Substitutions in a nanobody directed at a PqqD family protein

Target, a PqqD family protein from Acidobacteriota: MYEVSTGVRSTRNEDGGIVLDIDHGQMFRLNPVGALILESLAKGSTETEIAKEISRQYSISEEMAAADVREFLGSLEQHKLVRAQQREKVS

Starting nanobody: EVQLVESGGGLVQAGGSLRLSCVASGILSTMSEIAWYRQPPGNERDWVATIFLSIIKYADSVKGRFTVSRDNAKNTLYLQMNSLEPEDTATYYCWDLFAGIWGQGTLVTVSS

Predicted structure:
Amino acid sequence: MYEVSTGVRSTRNEDGGIVLDIDHGQMFRLNPVGALILESLAKGSTETEIAKEISRQYSISEEMAAADVREFLGSLEQHKLVRAQQREKVS
Amino acid sequence: EVQLVESGGGLVQAGGSLRLSCVASGILSTMSEIAWYRQPPGNERDWVATIFLSIIKYADSVKGRFTVSRDNAKNTLYLQMNSLEPEDTATYYCWDLFAGIWGQGTLVTVSS
């Protein structure tokens, strides 16, 4: 499961979102779908829950939405905007 | 740092086909909404098509004639343009929302 990286701040509005990577001095733009994914992750939603919401809002299958969510989060990880939780468990 | 390079433009007769490519030096299709825009001579840039993950949208003027696809392994976005008309004459640009950058454009000229 991914979590938002320390030092990353984001905002969301009707047109999408902005992500600030304070530690690396970078700003990224997100469309409405990407902003929804990142905000939901920050609020503690699981990837499965996020995929269901995407499937509902954009009329794509849950399987397709799940693949999309995984691909998007992987891309954010490559930019160090999110990180994978390794063997740690949150109690 | 991401750079976008469009290619595949040229001169084609009306009714013909072209395939444009947009190659990224970074992560193109895995993080961002990527779009094709076109700028007809003497006019503003017009939206053509958008792809974000599995979600693809087209402008009404190109639906059924243009198809967007991508190859993640090559960091490449394609625009297949069929049944070309003189009104499709424009410089075609690739746009990466996440990085906030444009490519330099590739010129398509459709002769009558």

The site combines a target strand (M27 to L30), the adjoining N31 and V33, and a largely helical surface that includes Y58, M64, D68, E71, F72, S75, L76 and H79. The nanobody's CDR1 lies by S75 and H79, its CDR2 by V33 and D68, and its CDR3 along the strand. Numbering is sequential along each chain, without an antibody numbering scheme, and every substitution is in the binder. Binding was never measured, so all structures and outcomes here are computed predictions.

Step 1. What is your best estimate: do L53N and F98L together strengthen, weaken or preserve binding? Result: They greatly weaken it, by this prediction, and no reliable complex emerges. In the starting design, CDR2's L53 rests against target D68 and E71. CDR3's F98 contacts target F28, L30, L76, H79 and L81, and its backbone hydrogen-bonds to that of target R29. Leucine may underfill this mostly hydrophobic patch, while asparagine makes position 53 polar. Either could be responsible.

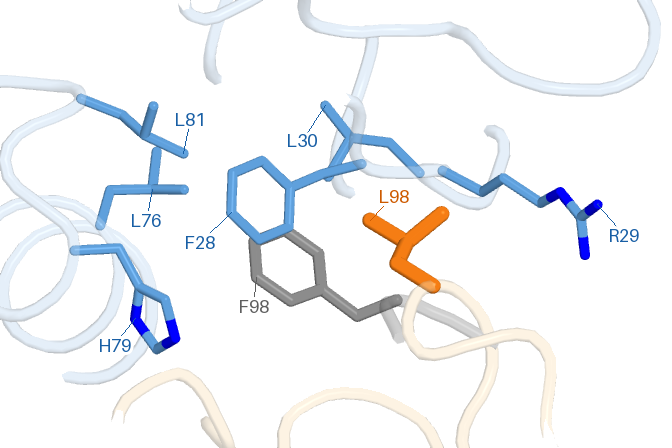
F98L, overlaid on the earlier pose, near target F28, L30, L76 and H79, with the old side chain gray, the new one orange and target residues blue. Throughout, dashed lines are the polar contacts of just the one model drawn; the text follows the consensus of the predictions, so the two can differ.

Step 2. Would you expect S54A to help this binder engage the target? Result: No, it is predicted to hinder engagement severely. CDR2's S54 touches target M64 and hydrogen-bonds to target D68 through both backbone and side chain. Alanine removes only the hydroxyl, yet the model can no longer place the binder with confidence. This suggests that the hydroxyl's bond to the carboxylate is an anchor.

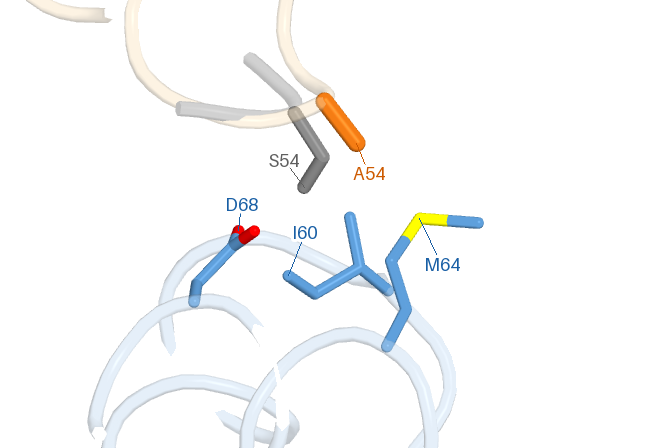
S54A, overlaid on the earlier pose, beside target I60, M64 and D68.

Step 3. Would you expect T30V, S54M and G100I to destabilise the complex? Result: Yes, the modelled complex is strongly destabilised, with no dependable arrangement. Valine removes the hydroxyl that CDR1's T30 offers target S75, methionine removes the one facing target D68, and isoleucine adds bulk where CDR3's G100 grazes target R29. Given step 2, the change at 54 could be enough, though it is not isolated here.

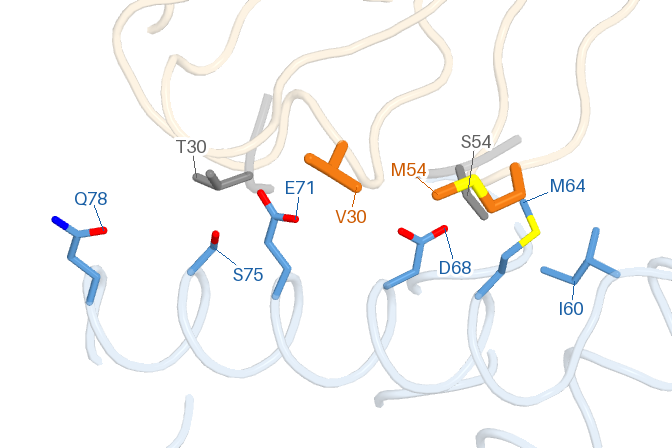
S54M and T30V with target M64, D68, E71 and S75.

Step 4. Do you estimate that F52L, L53I and L97F strengthen, weaken or preserve binding? Result: Predicted binding is far weaker, and the binder's position becomes uncertain. CDR2's F52 normally meets target N31, V33 and F72, L53 meets D68 and E71, and CDR3's L97 follows target R29 to N31. All three replacements are hydrophobic, so shape seems to matter, although no single one can be blamed.

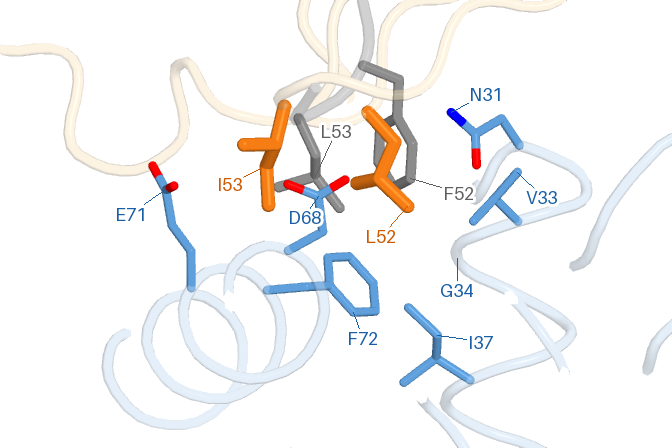
L53I and F52L among target N31, V33, D68, E71 and F72.

Step 5. Should T30Q and L97M help the binder engage? Result: No, they are expected to hinder it, though the complex still forms in the model. Binder Q30 keeps threonine's contact with target E71 but lacks its hydrogen bond to S75. Binder M97 retains target L30 and N31 but loses R29. Both side chains are longer and more flexible, and either may fit less snugly.

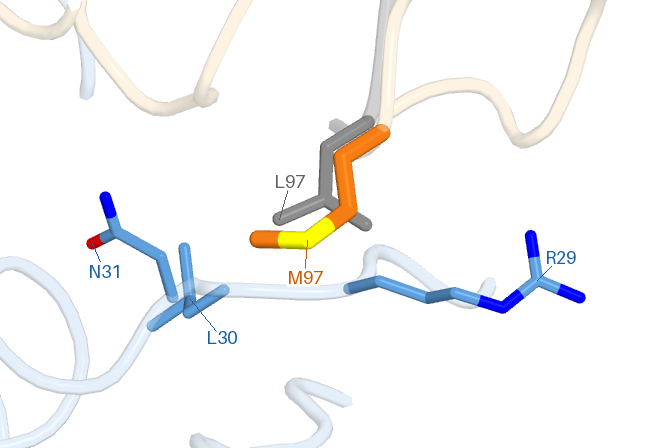
L97M alongside target R29, L30 and N31.

Step 6. Are S54P, L97Y and F98V likely to destabilise the complex? Result: Yes, heavily, according to the prediction, which settles on no clear binding mode. Proline has neither a hydroxyl nor a backbone NH to offer target D68. Tyrosine puts a large ring against the target strand, and valine is much smaller than the ring that reaches target F28, L30 and L81. Each is a plausible cause.

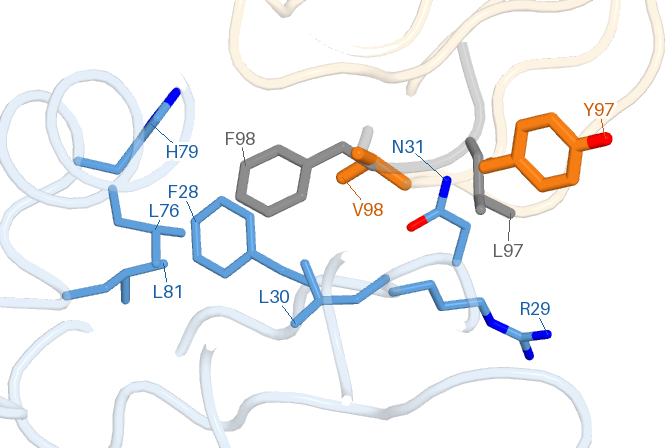
F98V and L97Y by target F28 to N31, L76, H79 and L81.

Step 7. By your estimate, does G100W strengthen, weaken or preserve binding? Result: It weakens binding, as computed. Tryptophan turns glycine's glancing touch on target R29 into a full contact, and binder F52 gains target I37. However, binder M31 loses target H79, and binder E33 loses its hydrogen bond to target N31. The large ring may shift the binder enough to cost more than it adds.

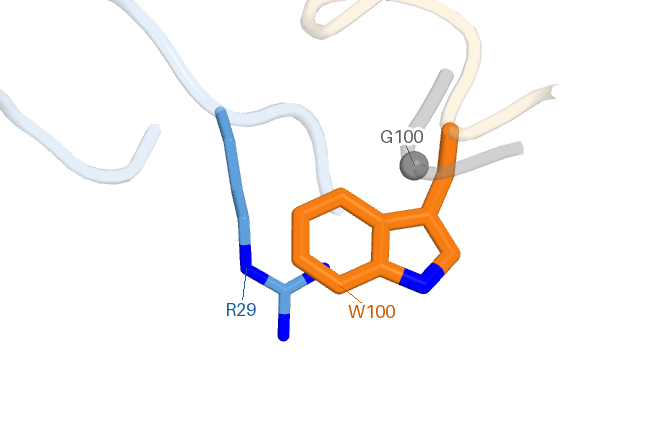
G100W next to target R29.

Step 8. Would you expect G100N to aid engagement? Result: No, the prediction is that it hinders it. Asparagine makes no lasting target contact, while binder L97 loses target L30 and binder F98 loses target L76. Since large and small replacements both fare worse, glycine's backbone freedom may help seat CDR3.

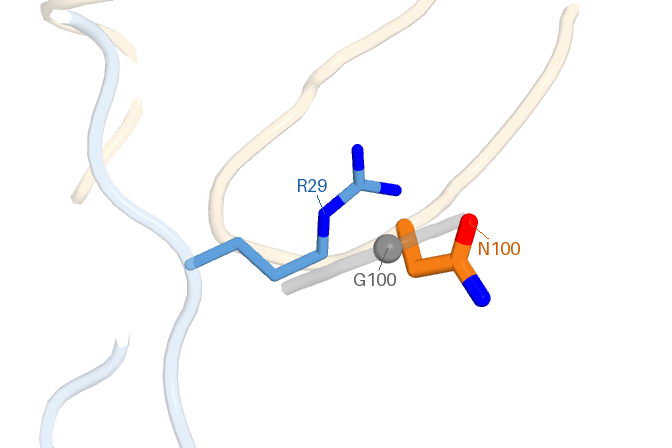
G100N near target R29.

Step 9. Would you expect S54R to destabilise the complex? Result: Yes, the predicted loss of stability is large, leaving no credible docked structure. Arginine could in principle form a salt bridge with target D68. But serine already reaches that carboxylate at short range, beside target M64, and a long side chain probably cannot reproduce the geometry.

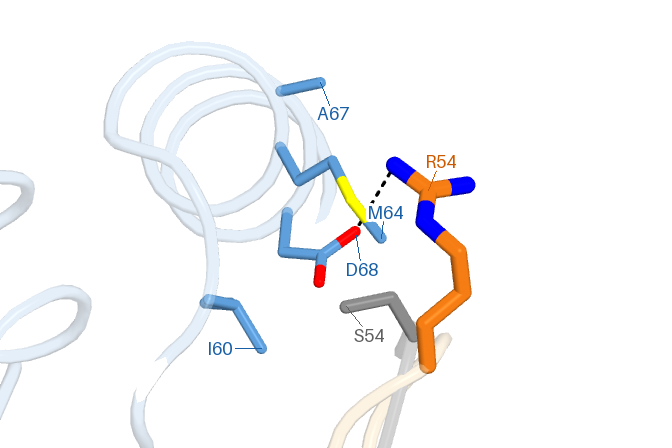
S54R with target I60, M64, A67 and D68.

Step 10. Would you estimate that I27L, I55Y and F98Y strengthen, weaken or preserve binding? Result: They weaken it sharply in the model, which cannot position the binder reliably. CDR1's I27 leans on target H79, and CDR2's I55 on target V33 and Y58. Tyrosine at 98 would bring a hydroxyl into a mostly nonpolar patch, a possible penalty, but the three effects cannot be separated.

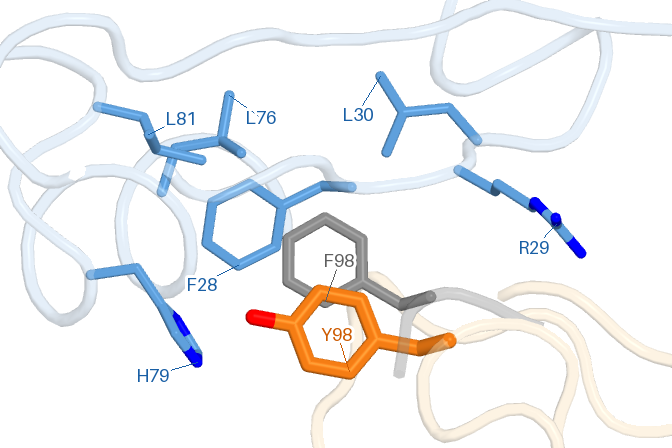
F98Y amid target F28, L30, L76, H79 and L81.

Step 11. Should S54I help the binder engage the target? Result: No, engagement is predicted to suffer greatly, with no trustworthy pose. Isoleucine might suit nearby target M64, but it cannot replace serine's side-chain bond to target D68. Every replacement tried at 54 lacks that hydroxyl, which may be their common problem.

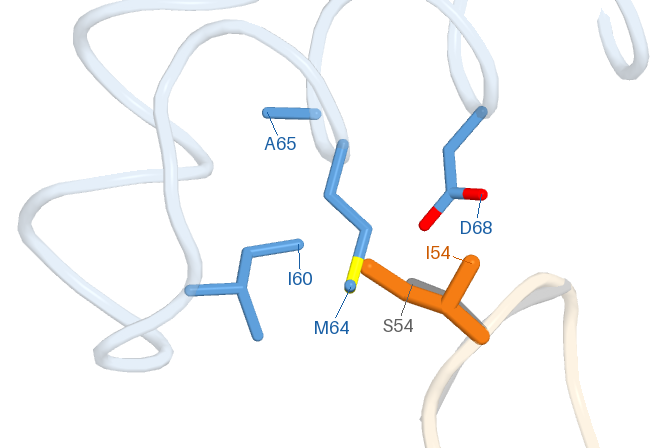
S54I, overlaid on the earlier pose, near target I60, M64 and D68.

Step 12. Is I27L alone likely to destabilise the complex? Result: Yes, the computed complex is badly destabilised and loses its defined arrangement. Binder I27 contacts only target H79, which does little to explain so large an effect. Isoleucine's branching near the backbone may help shape CDR1. This substitution could also be enough to account for step 10.

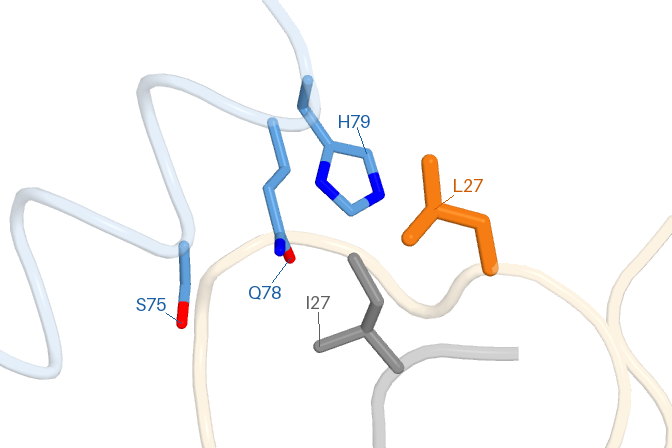
I27L, overlaid on the earlier pose, by target S75, Q78 and H79.

Step 13. What is your estimate for M31I with A99R: stronger, weaker or preserved binding? Result: Stronger, by this prediction. In CDR1, M31 touches target S75 and H79, whereas I31 meets F72, S75 and L76, a more hydrophobic surface that plausibly suits it. In CDR3, R99 brushes target R29 and H79 where alanine had no steady partner. Binder F98 gives up target L76. Neither substitution is tested alone, and both carry forward in the best design so far.

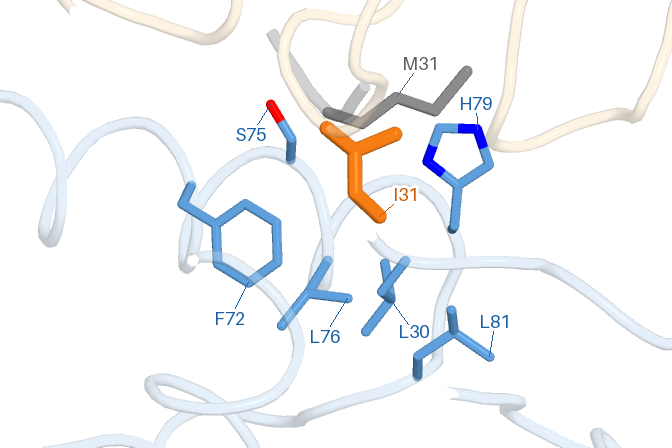
M31I facing target F72, S75, L76 and H79.

Step 14. Would you expect L97I and F98I to improve engagement? Result: No, they should hinder it severely, as the model finds no convincing complex. Binder L97 lies along target R29 to N31, and F98 covers F28, L30, H79 and L81. Isoleucine branches close to the backbone and has less reach than phenylalanine, so the pair may spoil both this fit and the backbone bond to target R29.

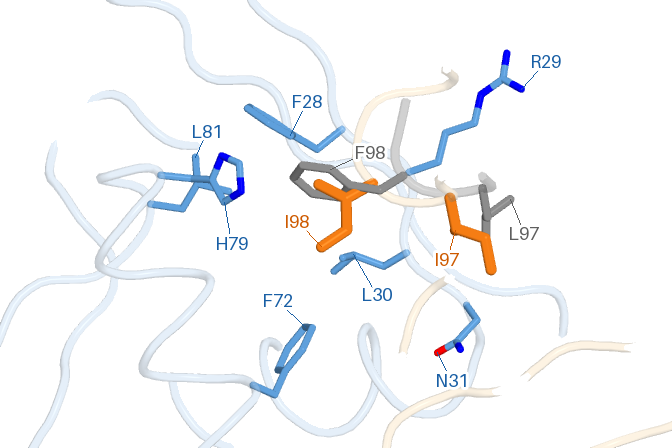
F98I and L97I against target F28 to N31, H79 and L81.

Step 15. Would you expect I55N to destabilise the complex? Result: Yes, a large destabilisation is predicted, and the binder's placement is unresolved. Binder I55 sits against target V33 and Y58. Asparagine is similar in size but polar, so it probably gains too little from that hydrophobic surface to offset shedding its water.

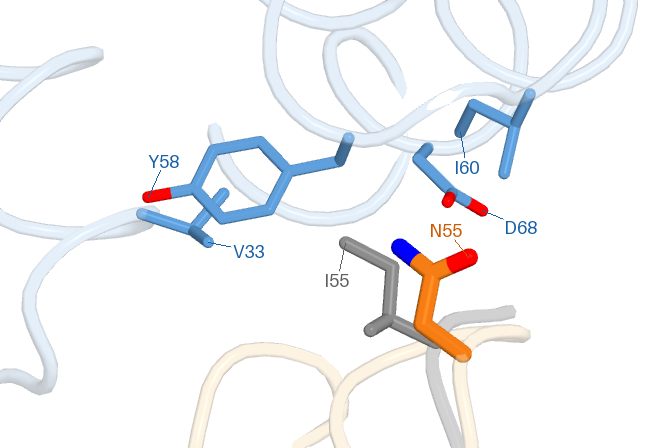
I55N, overlaid on the earlier pose, beside target V33, Y58 and I60.

Step 16. Do T30N, I31E and L53K strengthen, weaken or preserve binding, in your estimate? Result: They weaken predicted binding greatly, yielding no well-defined complex. In the best design so far, T30 hydrogen-bonds to target E71 and S75, and both I31 and L53 touch target F72. Lysine might seem suited to target D68 and E71, but the set puts two charges beside an aromatic ring and may disturb threonine's bonds. Their separate costs are unknown.

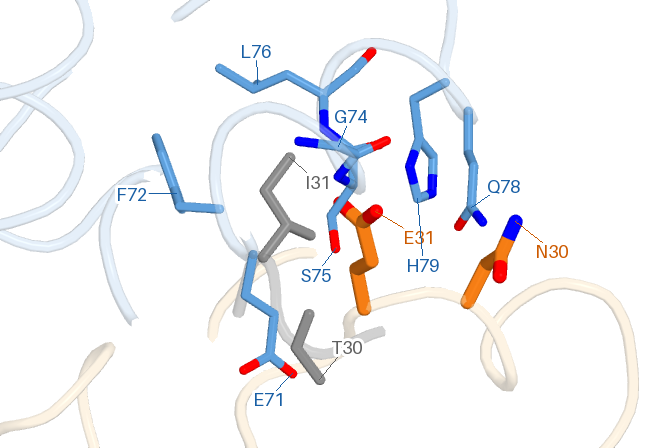
I31E and T30N, overlaid on the earlier pose, near target E71, F72, S75 and L76.

Step 17. Would you expect I55F to help this binder engage the target? Result: Yes, it is predicted to help. Phenylalanine keeps isoleucine's contacts with target V33 and Y58 and also reaches target I60. Together with step 15, this suggests a hydrophobic patch with room for a ring. I55F joins M31I and A99R in the best design so far.

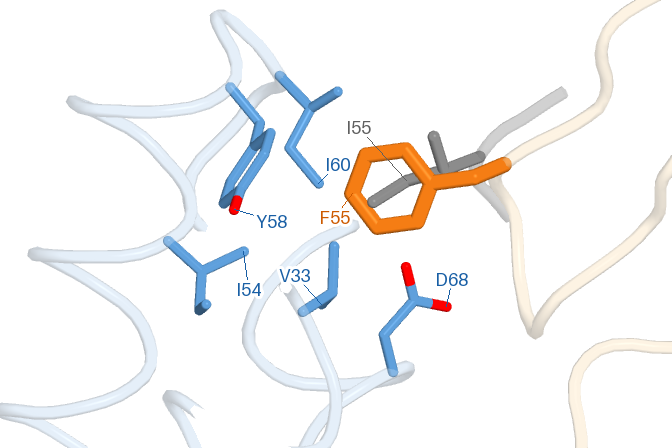
I55F with target V33, Y58 and I60.

Step 18. Are L28S, T30S and I56K likely to destabilise the complex? Result: No, the modelled complex is stabilised. In CDR1, S28 lightly touches target S75, Q78 and H79, where leucine had no consistent contact. Binder S30 stays against target E71 and hydrogen-bonds to it, whereas threonine's bond went to S75. Position 56, in CDR2, has no steady target contact before or after. Binder I31 trades target F72 for H79. Small hydroxyl side chains may suit this polar helix face, but no substitution can be credited individually. All three are kept.

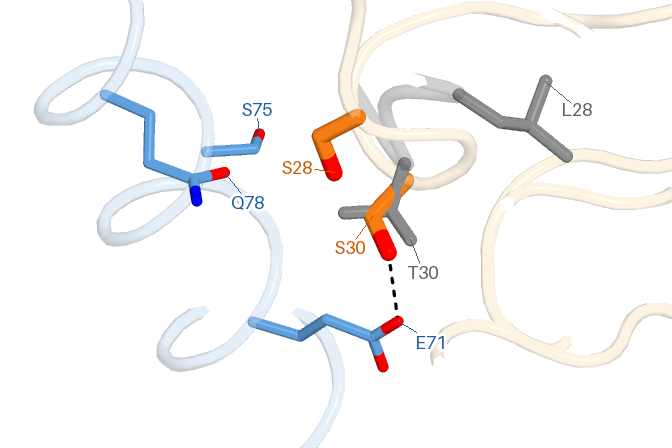
T30S and L28S by target E71, S75 and Q78.

The best design overall carries L28S, T30S, M31I, I55F, I56K and A99R. Its interface is modelled with confidence, and it is predicted to bind far better than the starting nanobody.

Final sequence: EVQLVESGGGLVQAGGSLRLSCVASGISSSISEIAWYRQPPGNERDWVATIFLSFKKYADSVKGRFTVSRDNAKNTLYLQMNSLEPEDTATYYCWDLFRGIWGQGTLVTVSS

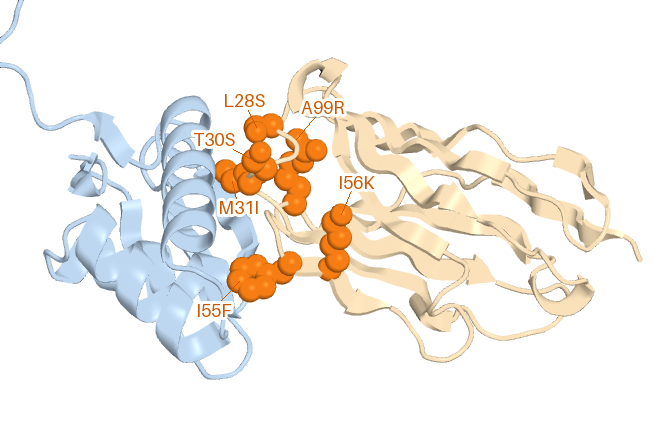
The whole final complex, with the target pale blue, the binder pale orange and side chains that differ from the start as orange spheres.

What does this target want from a binder? Single substitutions give the clearest evidence. The predictions favor serine at binder position 54 to hydrogen-bond with target D68, a hydrophobic ring at 55 against target V33, Y58 and I60, isoleucine at 27 by target H79, and glycine at 100.

Less directly, since these positions change only in combination, they favor F98 over target F28, L30, H79 and L81, L97 along the strand, and F52 and L53 around target F72. The same caution applies to I31 by target L76, R99 by target F28, and serines at 28 and 30. Polar contacts complete the modelled interface: binder E33 hydrogen-bonds to target N31, while target E71 takes hydrogen bonds from binder S30 and framework N72 and a salt bridge from framework R70.

The predictions argue against removing the hydroxyl at 54, putting a small polar residue at 55, adding a side chain at 100, or assuming that leucine and isoleucine are interchangeable.